The surface our binder covers is an exposed strand of ribosome-binding factor A from the Patescibacteria group, together with the loop leading into it and the helices on either side. The binder, a 71-residue miniprotein, lays its own strand alongside and brings a helix across the neighboring surface. Every structure and binding outcome here is computed, not measured.

The target: MSKQRHTILTQHLQELAATFVNTQSNKTSLITITNTELAHSLDKIIFYVSVFPETAEGPAIGFLMRKRGECKKYLREKSNINHIPHVEFMIDEGEKSRRRVDELLSE

The starting binder: QPGFYVISDATFRRFEKYKDASRETLMRPILAFVAKNVNASDETLIKMAKHVLKLFERYLERKAAEAKKNQ

A model of the two together, with the target as the first chain:
């Protein structure tokens, strides 16, 4: 698959995953997909997330991990590709560390 | 189940027209966006908007780095 096609597919799957997760009517916390990594083999896609407030991080990642299979089904139903990667969600630890440094410097 | 509003690159693309604006100028549309979509106190919404602003700045850095690599 070309580099251009890989980029387009990665962005399309990120947008679909965001739509899938965004199902609640009363939203009190933020999940931001900060990076998406689609394996070149197309076996796996990792959505990296940042959660605000930080106290919602545990509930957020727990919710996302429980929904991995349903997310994969949604991607299959809404995309035009034959093979859907296994879905993983992970906290973006690099972004979390950068936020902590920024907070300390603004004291 | 927990109530989460999800932000992605599609969201940040909406703000790209403000990429050259000051942080103060950017805060207004970002705060309006967060307040429209999240049920929280004014204090929490302001903190959320500041969080989103920093993530948008990181998004712009990534986009600039990608453009530089392609030169």
């Amino acid at each position: 698959m070309s580099k251009q096609r890989h980029t387009i597919l990665t962005q399309h799957l990120q947008e679909l995953a965001a739509t899938f997760v965004n199902t609640q009517s009363n939203k009190t916390s933020l999940i931001t997909i900060t990076n998406t990594e689609l394996a070149h083999s197309l076996d796996k896609i990792i959505f990296y997330v940042s959660v605000f407030p930080e106290t919602a991080e545990g509930p957020a990642i727990g919710f996302l991990m429980r929904k991995r299979g349903e997310c994969k089904k949604y991607l299959r139903e809404k995309s035009n590709i034959n093979h859907i990667p296994h879905v993983e969600f992970m906290i973006d630890e690099g972004e979390k560390s950068r936020r902590r440094v920024d907070e300390l410097l603004s004291e | 189940q927990p109530g989460f509003y999800v932000i992605s690159d599609a969201t940040f693309r909406r703000f790209e027209k403000y990429k050259d604006a000051s942080r103060e100028t950017l805060m207004r549309p970002i705060l309006a966006f967060v307040a429209k979509n999240v049920n929280a106190s004014d204090e929490t919404l302001i903190k959320m908007a500041k969080h989103v602003l920093k993530l948008f700045e990181r998004y712009l850095e990534r986009k600039a780095a990608e453009a530089k690599k392609n030169q």

Each mutant is compared with the template, the best design so far.

## Asparagine at 3

G3N is predicted to bind far more weakly. The binder's Gly3 sits in a loop just before its strand, making backbone hydrogen bonds to the target's Thr28 and Ser29. Asparagine keeps these and adds contacts with target Asn26 and Lys27, so the loss may reflect a backbone shape that glycine adopts more easily.

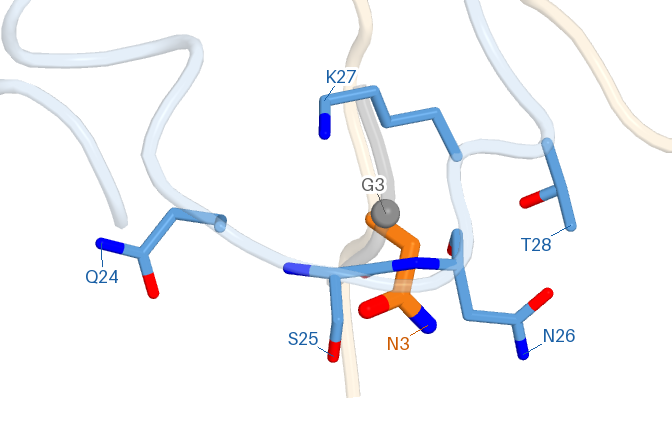
G3N near target Asn26, Lys27 and Thr28, with the old side chain gray, the new one orange and target residues blue. Here and below, any dashes link polar atoms that lie close in one sampled model; some don't hold up in repeat predictions, and the text doesn't count them.

## Asparagine at 48

M48N is predicted to be severely damaging. Met48, on the binder's third helix, rests against the target's Ser29, Leu30 and Phe52. With asparagine, the model finds no reliable placement. A short polar group is probably a poor match for this greasy patch.

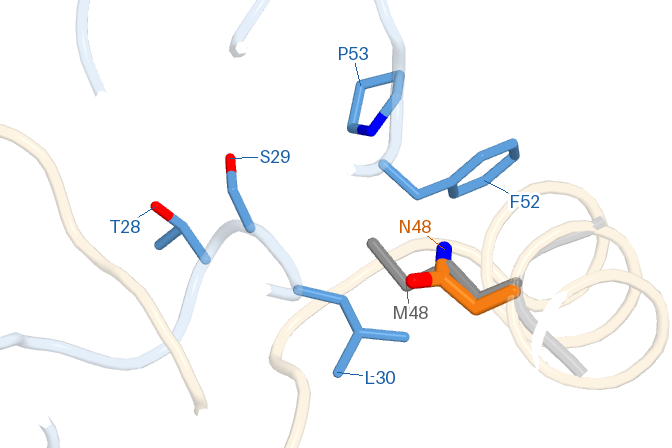
M48N beside target Ser29, Leu30 and Phe52.

## Tyrosine at 3

G3Y ranks worse. The backbone bonds survive, the ring meets target Asn26, and the binder's distant Asn70 gains a hydrogen bond to target Lys3. Tyrosine costs less than the smaller asparagine, so bulk alone cannot explain this position.

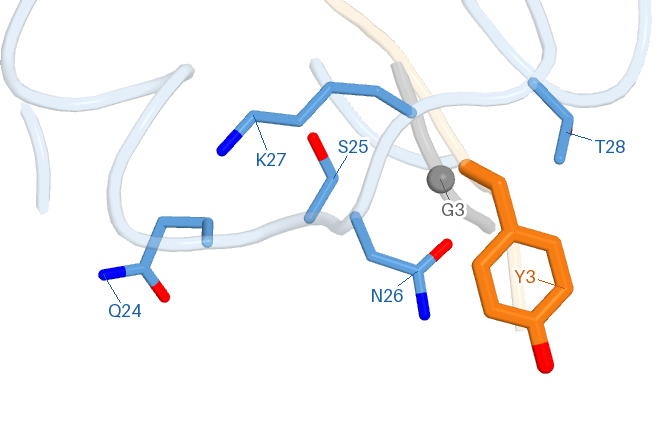
G3Y near target Asn26, Lys27 and Thr28.

## Leucine at 5

Y5L is predicted to be tolerated, with no real gain. On the binder's strand, Tyr5 touches target Asn22, Lys27 and Leu30, while its backbone pairs with Ser29 and Ile31. Leucine keeps all but Asn22, though nearby binder residues lose their hold on target Ile33. The ring seems dispensable, but the template stays.

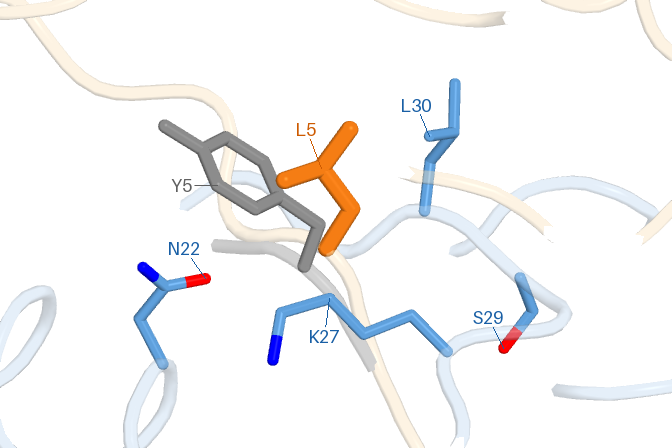
Y5L among target Asn22, Lys27, Ser29 and Leu30.

## Proline at 3

G3P is expected to be a much weaker binder. The backbone still bonds to target Thr28 and Ser29, so the contacts don't explain the drop. Proline's rigid ring may deny the loop a shape that glycine allows.

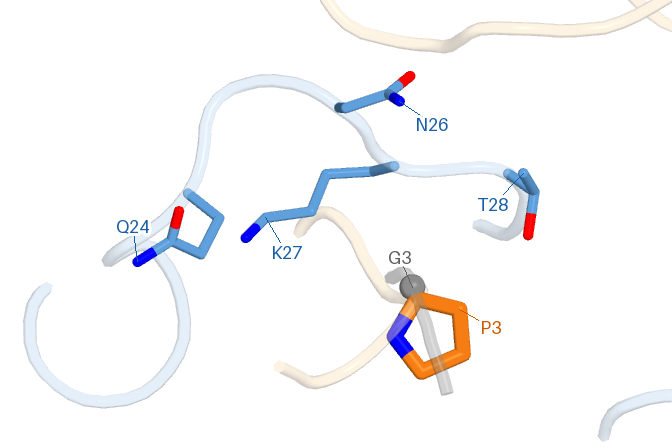
G3P near target Asn26, Lys27 and Thr28.

## Tryptophan at 38

V38W is predicted to diminish binding. Val38, in a binder loop, nestles against target Thr28. Tryptophan instead lies on the target's Lys27 and Leu30 and hydrogen-bonds to the Lys27 backbone. Farther off, contacts with target Gln14 and Glu15 are lost, suggesting that the large ring shifts the binder.

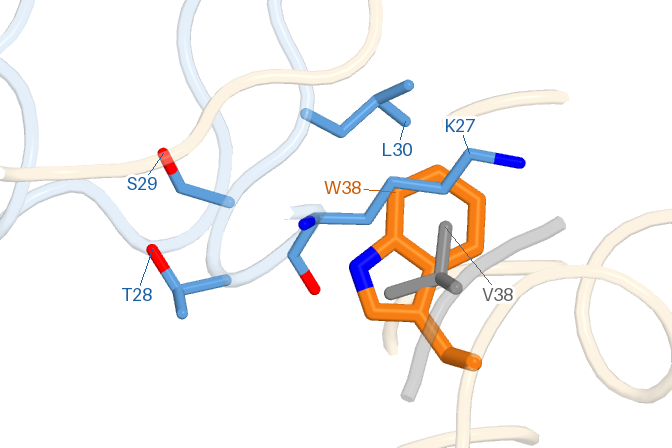
V38W beside target Lys27, Thr28 and Leu30.

## Glutamine at 13

R13Q is predicted to bind more tightly. Arg13, on the binder's first helix, forms a salt bridge with target Glu15, whereas glutamine only grazes target Gln11. The contacts don't account for the gain, although an exposed salt bridge is often worth little in water. This mutant becomes the template.

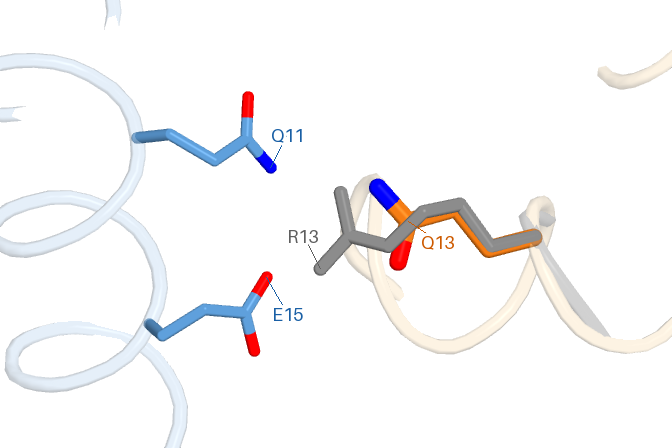
R13Q with target Gln11 and Glu15.

## Tyrosine at 4

F4Y is predicted to boost binding. Phe4, on the binder's strand, lies against target Ser29, Ile31, Pro59, Ala60 and Phe63. Tyrosine retains all but Pro59 and adds a hydrogen bond to the Ala60 backbone. Keeping the ring while adding a polar tip plausibly outweighs the hydrogen bonds lost elsewhere, to target Gln11 and Thr34. We carry this swap forward alongside R13Q.

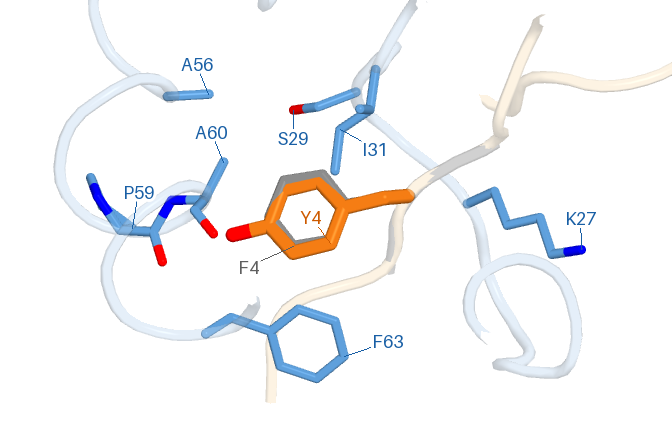
F4Y among target Ser29, Ile31, Pro59, Ala60 and Phe63.

## Phenylalanine at 38

V38F ranks far worse. The ring trades valine's contact with target Thr28 for Lys27, Ser29 and Leu30. Meanwhile, binder Tyr5 loses target Leu30, and binder Asn39 loses its hydrogen bond to target Asn26. As with tryptophan, an aromatic group here appears to disturb other contacts.

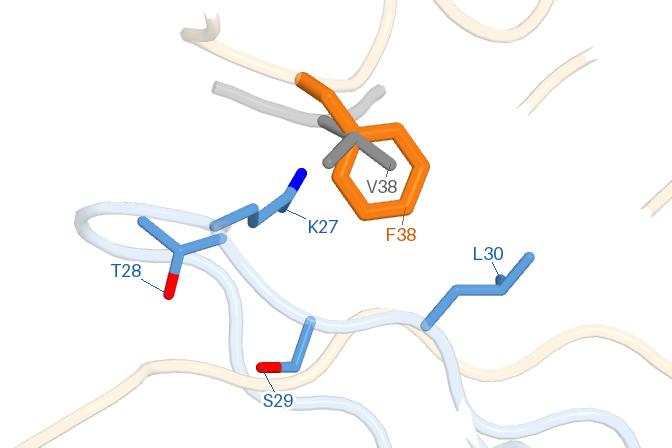
V38F beside target Lys27, Thr28, Ser29 and Leu30.

## Valine at 4

Y4V is expected to be a weaker binder. Valine still reaches target Ile31 and makes a backbone hydrogen bond to Thr23, but gives up tyrosine's contacts with Ser29, Ala60 and Phe63. It is probably too short to span the space that either ring fills.

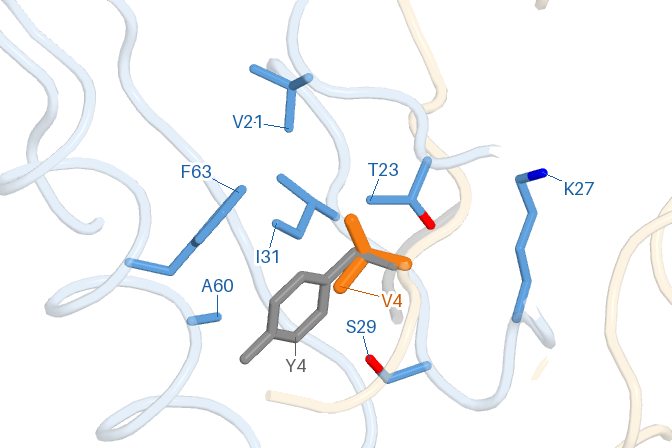
Y4V with target Thr23, Ile31, Ala60 and Phe63.

## Arginine at 6

V6R is predicted to diminish binding sharply. The binder's Val6 points from its strand toward target Ala18, Val21, Asn22 and Ile33. No dependable bound arrangement emerges with arginine, likely because a long, charged side chain cannot settle into this largely nonpolar hollow.

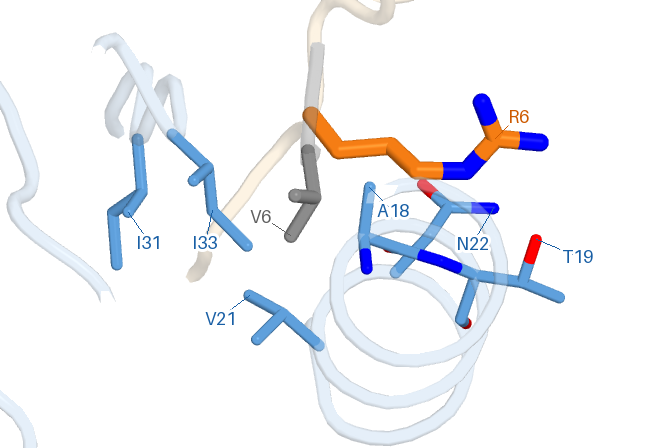
V6R among target Ala18, Val21, Asn22 and Ile33.

## Leucine at 3

For G3L, predicted binding is much weaker. Leucine preserves glycine's backbone bonds and adds packing against target Gln24 and Asn26. Polar, aromatic, cyclic and aliphatic replacements all fall short here, which points to a preference for glycine itself.

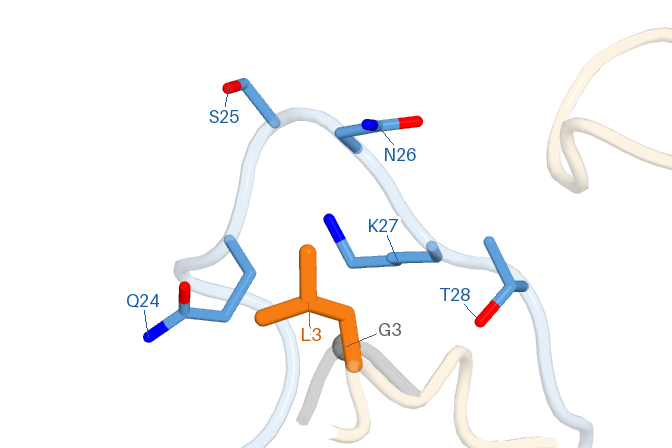
G3L near target Gln24, Asn26 and Thr28.

## Leucine at 5, revisited

Y5L, now made alongside R13Q and F4Y, is predicted to be advantageous. As before, leucine keeps the strand pairing and target Lys27 and Leu30 while releasing Asn22, and binder Val6 loses target Ile33. These contacts don't explain why the outcome differs; the earlier swaps may have changed the setting. Leu5 joins the template.

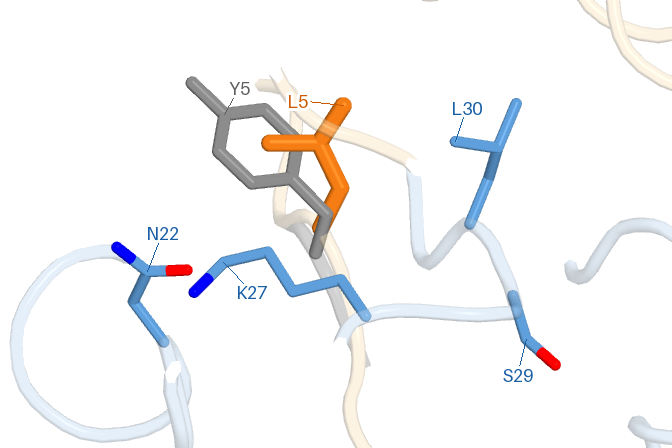
Y5L on the updated template, with target Asn22, Lys27 and Leu30.

## Arginine at 47

K47R ranks about the same. On the binder's third helix, lysine and arginine both lean on target Phe52, and either long, positive side chain seems to serve. Binder Ser8 loses touch with target Gln14, and the template keeps its lysine.

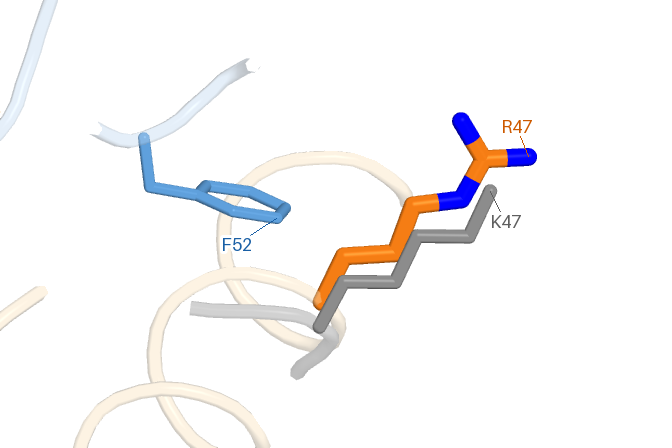
K47R beside target Phe52.

## Proline at 37

N37P leaves predicted binding essentially unchanged. Asn37, on the binder's second helix, only brushes target Lys27. Proline sits more closely against it, and binder Tyr4 and Val38 also gain contacts there. The additions bring no evident benefit, so the swap is not kept.

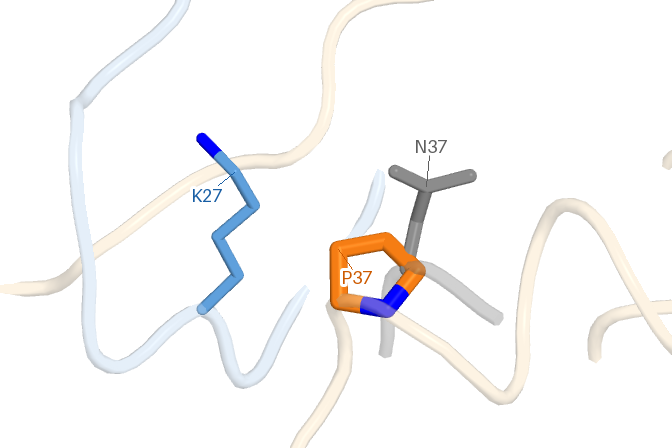
N37P beside target Lys27.

## Alanine at 5

L5A is predicted to be tolerated, ranking level with the template. Alanine loses leucine's contact with target Leu30 but keeps Lys27 and the backbone bonds to Ser29 and Ile31. This position seems to work mainly through its backbone. Leucine stays.

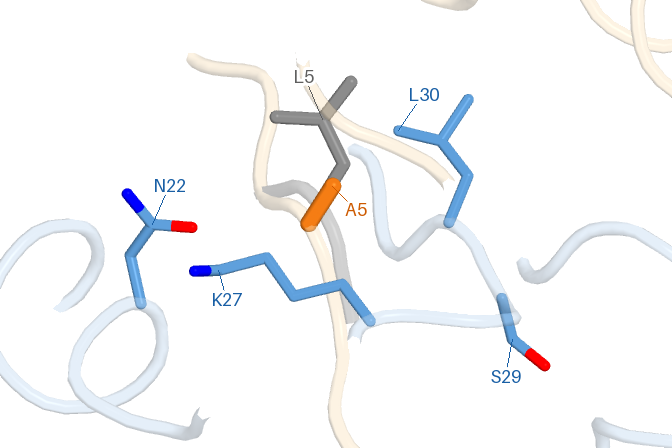
L5A with target Lys27, Ser29 and Leu30.

## What this surface asks for

The best design carries F4Y+Y5L+R13Q and is predicted to bind far more tightly than the starting binder, with a confidently modeled interface.

Its sequence: QPGYLVISDATFQRFEKYKDASRETLMRPILAFVAKNVNASDETLIKMAKHVLKLFERYLERKAAEAKKNQ

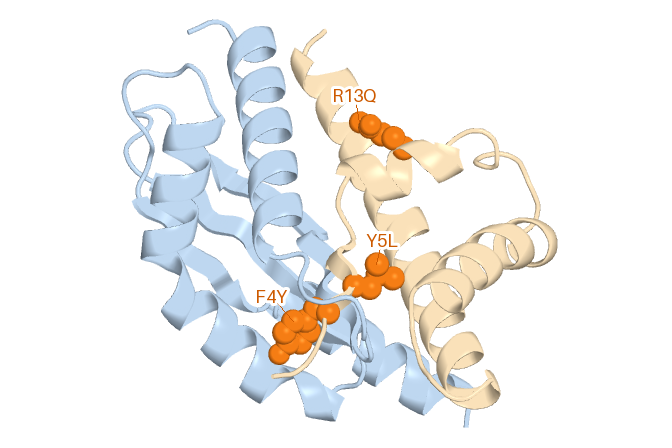
The final complex, with the target pale blue, the binder pale orange and the side chains that differ from the start as orange spheres.

The predictions favor a binder whose residues 3 to 7 pair, backbone to backbone, with the target's stretch from Thr28 to Ile33. They favor glycine at binder position 3 and an aromatic ring at 4, reaching target Ile31, Ala60 and Phe63. Tyrosine does best there, although its bond to Ala60 is absent from the final model, leaving the reason uncertain. Position 5 is forgiving, with leucine and alanine performing alike. Position 6 suits a compact hydrophobic side chain, such as valine, facing target Ala18 and Val21.

Beyond the strand, the predictions favor valine at binder position 38 against target Thr28, methionine at 48 against target Leu30 and Phe52, and glutamine over arginine at 13. Lysine or arginine serves at 47. The third helix also makes salt bridges to target Glu95 and Asp102, though no mutant tests them.

The swaps to avoid, by these predictions, are replacing Gly3, shrinking the ring at 4 to valine, putting arginine at 6, adding aromatic bulk at 38 and placing a short polar residue at 48. On this surface, extra contacts alone do not promise tighter predicted binding.